# Tuning an antibody Fv against an EthD family reductase

The target, an EthD family reductase from the Bacteroidota/Chlorobiota group: MVKLVAMYKTPSDIEMFEKHYFEKHMPLVDVIPGLIKSEVSKLKVLPGTESEYYMMTEMYYEDMDAFNAAMGSPEGKASARDLANFAKNRVDFFLGKVK

The starting Fv: VH: DVQLQESGPSLVKPSQTLSLTCSVTGDSITRLIWSWIRKFPGNRLEYMGFVNHYGTAYYNPSLKSRISITRDTSKNQYYLDLNSVTTEDTATYYCANKQLFYWGQGTLVTVSA VL: DIVLTQSPATLSVTPGNSVSLSCRASQSVGNFFHWYQQKSHESPRLLIKYISTRNSGIPSRFSGSGSGTDFTLSINSVETEDFGMYFCQQGATIPYTFGGGTKLEIK

The predicted pose of the binder on its target:
């Protein structure tokens, strides 16, 4: 199992960011072929530490082949294009292998 | 292990709303995307739609405004409502995950006067 | 909607012989293509996911192949418990769709 991790940096307007994410972006993600599950976490900074990240999304796929096919699909491309509408240059991506 | 169980009436009259419950055990419904499928007499299968972990739903356009998929996270259940049914809605209804890797046992719903 | 056309509609076979079931998609579905078995009064059982990956607990006599729009389920040395309905399914493009089924029956 593999997962795509999106780490969203703190937006300038949290209310606008969340409205777009849950009303526009998440529906685009939900229809991506091969997506097994997603988990959204709002991040809380531990006392005495700092972080530029506000929210994390973990998106699970069966394997690398399913992930690559999903990202190459029209739905995968549409979700990637939508990032510019609410998180332009404010998101980092990681690909994890679930052990 | 994830297990799914459909429940609801087996007989619904035309023009009424068909309402079904899927009870999920072995995982929280907030972690996956959950769907409804039906199988008509004659072995035709139809993917009806799904609901994500925030309650946002996708519906098959063939069902348009007649369908609603909702959930109750405190009961770990999700629901199908199909409005204005006709005899053509007679089918076995299944709950499943979005990818159709986990299936419930199915429940036959007959629409008849 | 993507139409999946299964052939043949019915396939009669003597146990011990091998068979192939065909499914054609009206457009490319990538690898989001799956095979299910359904026996009377049971829910569909996932056999093969992503064209060729056997689901857990599925005997090695089941195999899947194909690409693009043409897909095949093969059953080597059919056993009596294999008789029933077989469905192909695409999970690439919403709405997801199924083939009309192939009935595998004893000859």
């Amino acid at each position: 199992m593999v997962k795509l991790v999106a780490m969203y940096k703190t937006p300038s307007d949290i209310e606008m960011f969340e409205k777009h994410y849950f009303e526009k972006h998440m529906p685009l993600v939900d229809v991506i072929p091969g997506l097994i599950k997603s988990e959204v976490s709002k991040l809380k900074v531990l006392p005495g530490t700092e972080s530029e990240y506000y929210m994390m999304t973990e998106m699970y796929y069966e394997d690398m082949d399913a992930f690559n096919a999903a990202m190459g699909s029209p739905e995968g491309k549409a979700s990637a294009r939508d990032l510019a509408n609410f998180a332009k240059n404010r998101v980092d991506f990681f690909l994890g292998k679930v052990k | 292990d994830v297990q799914l169980q459909e429940s609801g009436p087996s007989l619904v009259k035309p023009s009424q709303t068909l309402s079904l419950t899927c009870s999920v055990t072995g995982d929280s419904i907030t972690r996956l995307i959950w769907s409804w499928i039906r199988k008509f007499p004659g072995n035709r299968l139809e993917y009806m739609g799904f609901v994500n972990h925030y309650g946002t739903a996708y519906y098959n356009p063939s069902l348009k405004s007649r369908i609603s998929i909702t959930r109750d996270t405190s009961k770990n259940q999700y629901y199908l409502d199909l409005n204005s049914v006709t005899t053509e809605d007679t089918a076995t209804y299944y709950c499943a995950n979005k990818q159709l890797f986990y299936w419930g046992q199915g429940t036959l719903v007959t629409v008849s006067a | 909607d993507i139409v999946l056309t299964q052939s043949p509609a019915t396939l009669s076979v003597t146990p011990g012989n091998s068979v192939s079931l065909s499914c054609r998609a009206s457009q490319s579905v990538g690898n989001f293509f799956h095979w299910y078995q359904q026996k009377s009064h049971e829910s569909p059982r996932l056999l093969i996911k992503y064209i060729s990956t056997r689901n857990s607990g599925i005997p090695s006599r089941f195999s899947g192949s194909g690409s693009g729009t043409d897909f095949t389920l093969s059953i080597n040395s059919v056993e009596t418990e294999d008789f029933g309905m077989y469905f192909c399914q695409q999970g690439a493009t919403i709405p997801y769709t199924f083939g009309g089924g192939t009935k595998l029956e004893i000859k």

The site spans helical residues (F22, M26, D30, V31, A66, A69, A70), a loop from I32 to L35, a strand from I36 to V40, and loop residue E62. VH covers the first helical stretch and the strand, while VL lies over P33, G34, E62 and the alanines.

Binder residues are labelled VH or VL and numbered sequentially along each chain; unlabelled residues are the target's. All structures and binding outcomes here are computational estimates, and none has been measured. Each mutant is compared with the working design, the best one so far.

## VH Y54F and F101Y, VL G91A and A92V

VH Y54 packs against F22, M26 and V40. VH F101 grazes E62, VL G91 and A92 graze P33, and the latter also brushes E75.

The modelled interaction is essentially unchanged, so the starting design stays. VH F54 keeps the same partners, suggesting that the hydroxyl is dispensable. VH Y101 hydrogen-bonds to E62, VL V92 packs on P33, and VH Y58 engages P27 and D30, but VH L32 and F50 lose packing. Gains and losses may cancel.

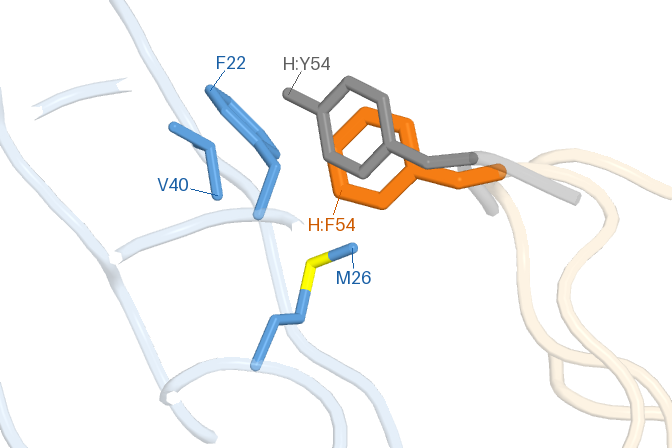
VH Y54F beside F22, M26 and V40, with the old side chain gray, the new one orange and target residues blue. Here and below, any dashes link polar atoms that lie close in one sampled model; only those that persist from model to model count as bonds in the text.

## VH I33F and Q99Y, VL F32Y and Y96F

VH I33 only skims D30, L35 and I36, while VH Q99 bonds to the G34 backbone and rests on I36. VL F32 covers P33, G34, A69 and A70, and VL Y96 brushes V31.

The modelled interaction gets much weaker, and the mutant is dropped. No reliable bound arrangement emerges, so there are no new contacts to interpret and no single mutation to blame.

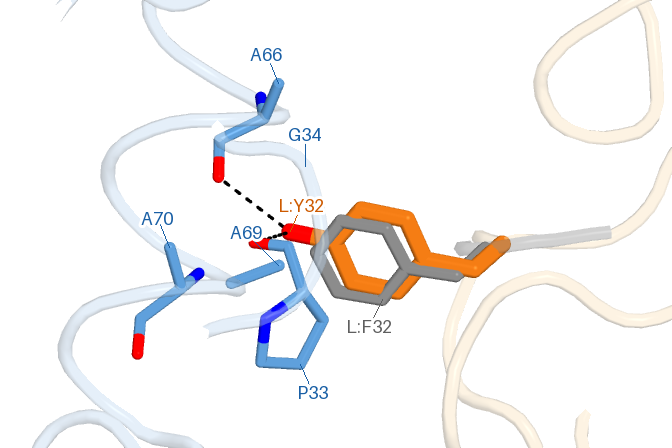
VL F32Y with target residues P33, G34, A66, A69 and A70.

## VL F32Y

This mutation alone adds a hydroxyl to the ring lying on P33, G34, A69 and A70.

The result is a weaker modelled interaction, and phenylalanine stays. The tyrosine hydrogen-bonds to the backbones of P33, A69 and A70 but stops packing on G34 and A70, and VL Y50 loses A66. This patch of small residues probably suits a plain ring, since a buried hydroxyl must both find room and shed its water.

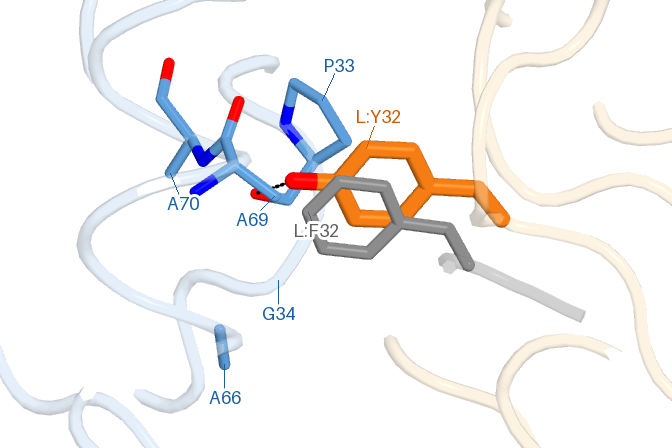
VL F32Y near P33, G34, A66, A69 and A70.

## VH I33F

The isoleucine, in CDR-H1, barely reaches D30, L35 and I36.

With phenylalanine, the modelled interaction gets much stronger, and this mutant becomes the working design. The ring packs on D30, L35 and S38, apparently filling space between helix and strand that isoleucine leaves open. VH Y58 also engages P27 and D30, but it does so in the first mutant without a net gain, making the ring the likelier cause.

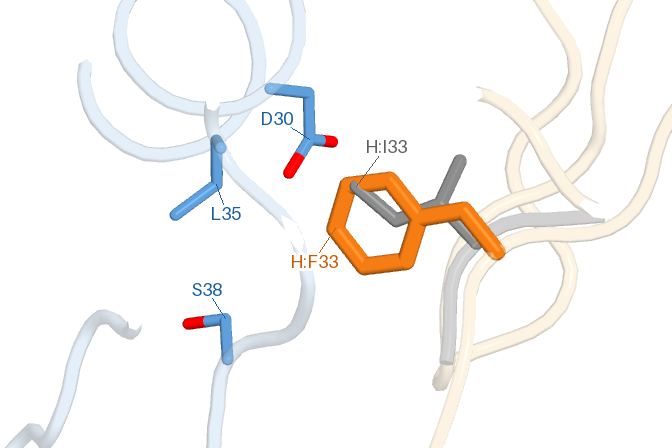
VH I33F with D30, L35 and S38.

## VL F32Y alongside VH F33

The tyrosine now goes into the new working design, again replacing the ring over P33, G34, A69 and A70.

Here the modelled interaction weakens sharply, and the mutation is discarded. VL Y32 bonds to the backbones of P33, A66 and A70 but loses packing on A70, while VH F33 loses S38. The hydroxyl may shift the whole Fv a little. In both backgrounds, added hydrogen bonds accompany a poorer prediction.

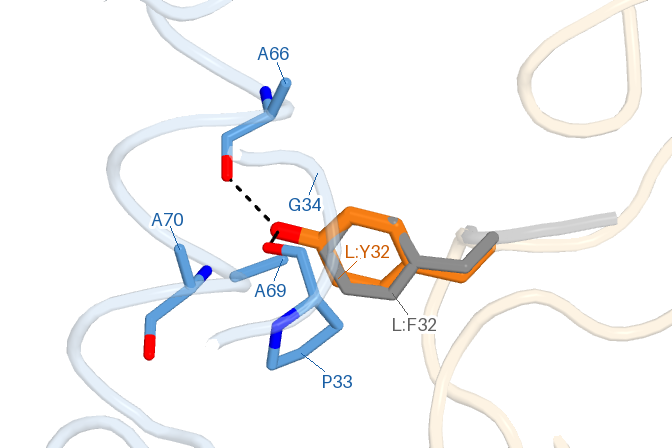
VL F32Y among P33, G34, A66, A69 and A70.

## VH N52D

VH N52, in CDR-H2, packs against D30 and hydrogen-bonds to it.

The modelled interaction gets weaker, so asparagine is kept. Aspartate still touches D30, but the hydrogen bond is gone and like charges now sit close together. The shapes are nearly identical, which points to the lost donor and the repulsion.

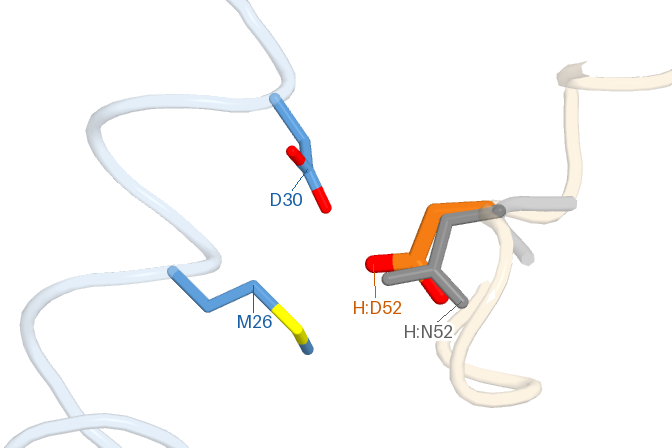
VH N52D next to M26 and D30.

## VH T56F and K98R

VH T56 grazes M26, and VH K98 donates hydrogen bonds to the backbones of D30 and I32.

This pair makes the modelled interaction far weaker and is not kept. VH F56 packs on P27 and D30, and VH R98 adds a bond to the L35 backbone, yet VH F33 and H53 both lose their packing on S38. The extra bulk may lever VH off the strand, though either mutation could be responsible.

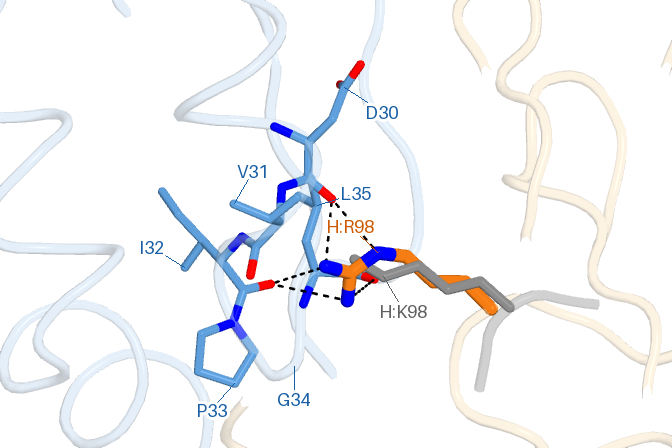
VH K98R with D30 and the following residues through L35.

## VH R31S and H53Q

VH R31 puts a positive charge near K37. VH H53 packs on S38 and bonds to its backbone.

The modelled interaction gets stronger, and both mutations join the working design. VH S31 only brushes K37, removing the like-charge pairing, while VH Q53 keeps the backbone bond and adds one to the S38 side chain. Less repulsion and a better polar match could each help, but the mutant cannot separate them.

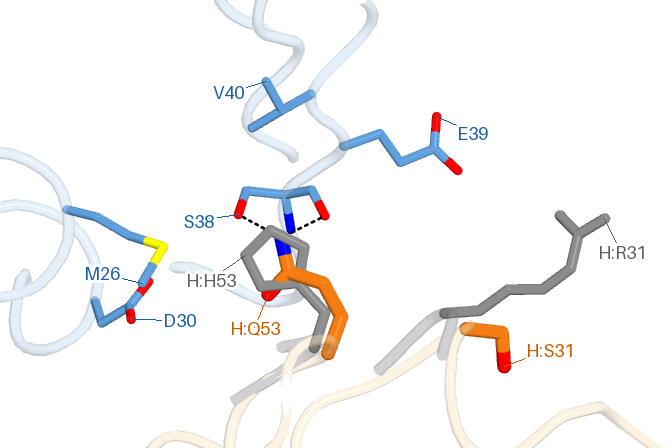
VH H53Q and R31S with M26, D30, S38, E39 and V40.

## VH F33V, F50Y and Y54H, VL G91T

VH F33 packs on D30 and L35, and VH Y54 on F22, M26 and V40. VH F50 lightly touches D30 and V31, as VL G91 does P33 and G34.

A large weakening of the modelled interaction rules this mutant out. VH V33 packs on K37 in place of D30 and L35, and VH H54 loses F22. VH Y50 gains a bond to the D30 backbone as VH K98 loses its own, while VL T91 hardly touches P33. Lost hydrophobic packing is a plausible cause, though no mutation is isolated.

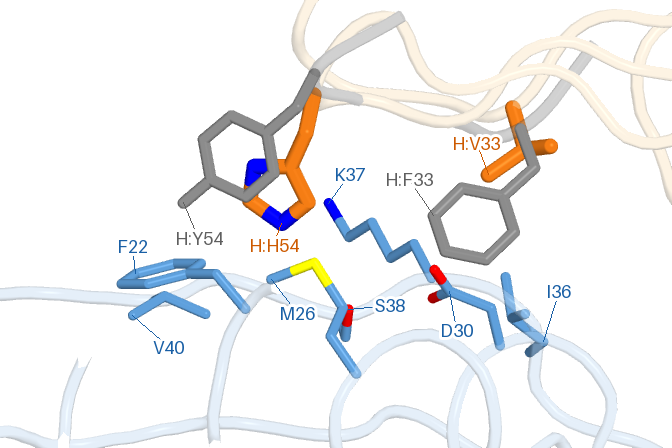
VH Y54H and F33V with F22, M26, D30, I36, K37, S38 and V40.

## VH F33A and F101Y, VL F33L and I51T

Of the residues replaced, only VH F33 has steady target contacts, with D30 and L35.

The modelled interaction is far weaker, and the working design stands. VH A33 has no lasting contact, nor does either new VL residue. VH Y101 bonds to E62, and VH Y54 loses F22. Removing the VH F33 ring is the leading suspect, given the gain when it is introduced alone, but the other mutations could disturb the loops indirectly.

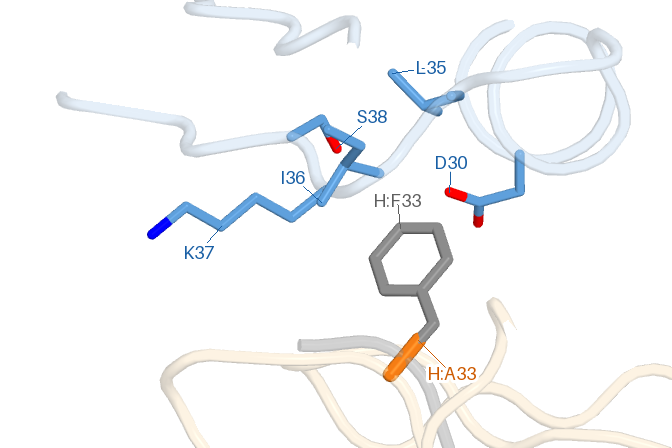
VH F33A with D30, L35, I36, K37 and S38.

## VL I94V

VL I94, in CDR-L3, rests against V31.

Shortening it leaves the modelled interaction about the same, and the working design is unchanged. Valine still packs on V31, so the extra carbon appears unnecessary.

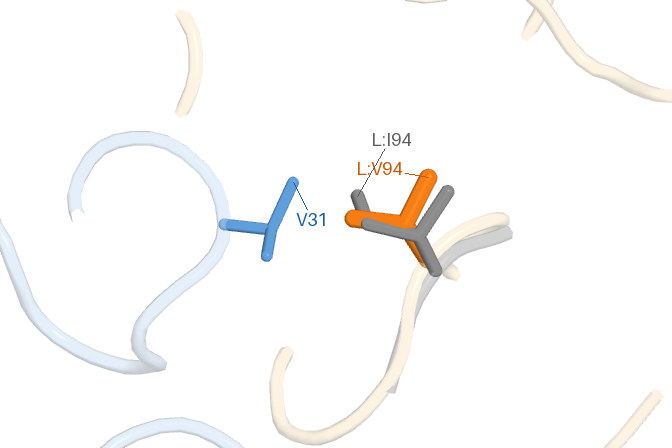
VL I94V beside V31.

## VH L32G and N52L

VH L32 packs on K37, and VH N52 hydrogen-bonds to D30.

The modelled interaction becomes much weaker, so neither mutation is retained. VH G32 scarcely reaches K37, and VH L52 touches D30 but cannot bond to it. VH Y54 also loses M26, and VH Y58 loses P27 and its bond to D30. This fits a need for a donor at VH 52, although the glycine's lost packing and added flexibility may matter too.

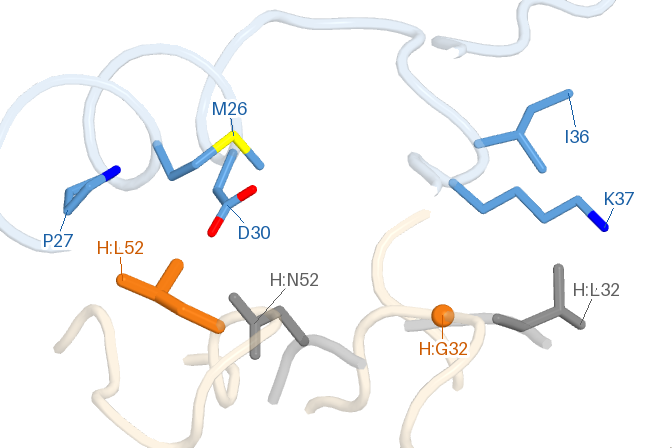
VH N52L and L32G with M26, P27, D30, I36 and K37.

## VH Y54L, VL N31I, A92S and I94V

VH Y54 covers F22, M26 and V40. VL N31 skims D65, A66 and A69, VL A92 skims P33 and E75, and VL I94 packs on V31.

Together these make the modelled interaction stronger, and the mutant becomes the working design. VL I31 packs on A66 and A69, a natural match for their methyl groups. VH L54 keeps F22 and M26 but gives up V40, VH T56 settles on M26, and VH Y58 lets go of P27 and D30. VL S92 and V94 keep their predecessors' contacts. The new hydrophobic packing may explain the gain, but only VL I94V has been tried alone, with little effect.

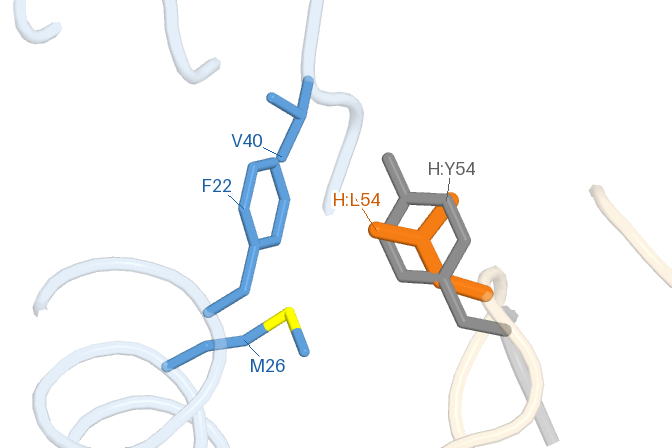
VH Y54L with F22, M26 and V40.

## VH F50G

In the working design, VH F50 packs on D30.

Removing the side chain weakens the modelled interaction, so the ring stays. Glycine makes no steady contact, and VH F33 loses D30, L35 and S38, although VH Y58 and K98 gain hydrogen bonds. VH F50 probably helps hold VH F33 in position.

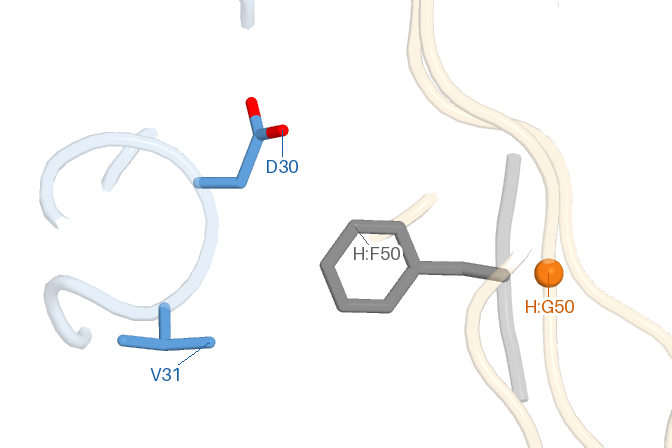
VH F50G near D30 and V31.

## VH Y58Q and K98A

VH Y58 now only grazes V31, while VH K98 bonds to the D30 backbone.

The modelled interaction hardly changes, and the mutant is not adopted. VH A98 loses steady contact, and VH Q58 bonds to the P27 backbone. Either the lysine contributes little or the new bond compensates.

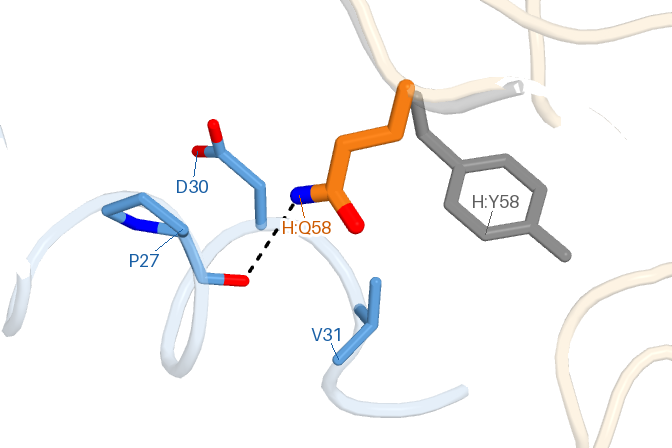
VH Y58Q with P27, D30 and V31.

## The resulting design

The best design carries VH R31S, I33F, H53Q and Y54L with VL N31I, A92S and I94V. Its modelled interaction is much stronger than the starting design's, and the interface is predicted with confidence.

Its sequence: VH: DVQLQESGPSLVKPSQTLSLTCSVTGDSITSLFWSWIRKFPGNRLEYMGFVNQLGTAYYNPSLKSRISITRDTSKNQYYLDLNSVTTEDTATYYCANKQLFYWGQGTLVTVSA VL: DIVLTQSPATLSVTPGNSVSLSCRASQSVGIFFHWYQQKSHESPRLLIKYISTRNSGIPSRFSGSGSGTDFTLSINSVETEDFGMYFCQQGSTVPYTFGGGTKLEIK

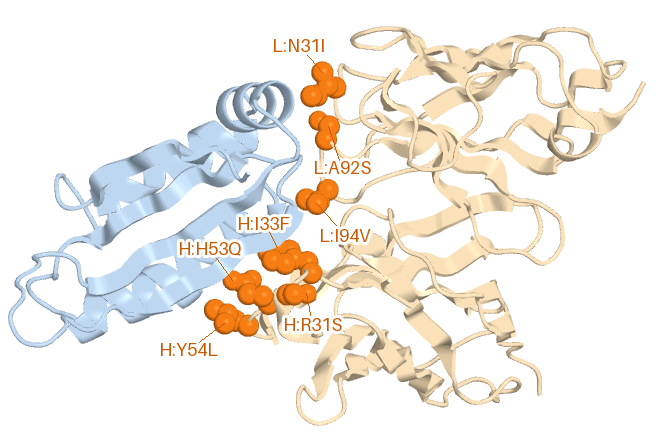
The whole final complex, with the target pale blue, the binder pale orange and side chains that differ from the start as orange spheres.

## What this target wants

The predictions favor phenylalanine at VH 33, packed against D30, L35, K37 and S38 and apparently supported by VH F50. They also favor a neutral hydrogen-bond donor such as asparagine at VH 52 facing D30, and a hydroxyl-free ring at VL 32 over P33, G34, A69 and A70.

Evidence from combined mutations supports hydrophobic side chains at VH 54 for F22 and M26 and at VL 31 for A66 and A69, plus glutamine at VH 53 for S38 and a small neutral residue at VH 31 near K37. Isoleucine or valine serves at VL 94. VH L32 on K37, VH Q99 on I36, and VL K49 and Y50 on E62 complete the interface, though none is tested alone.

The predictions argue against negative charge beside D30, shrinking VH 33 or 50, tyrosine at VL 32, and enlarging VH 56 and 98 together. Extra hydrogen bonds repeatedly fail to pay off when packing is lost with them.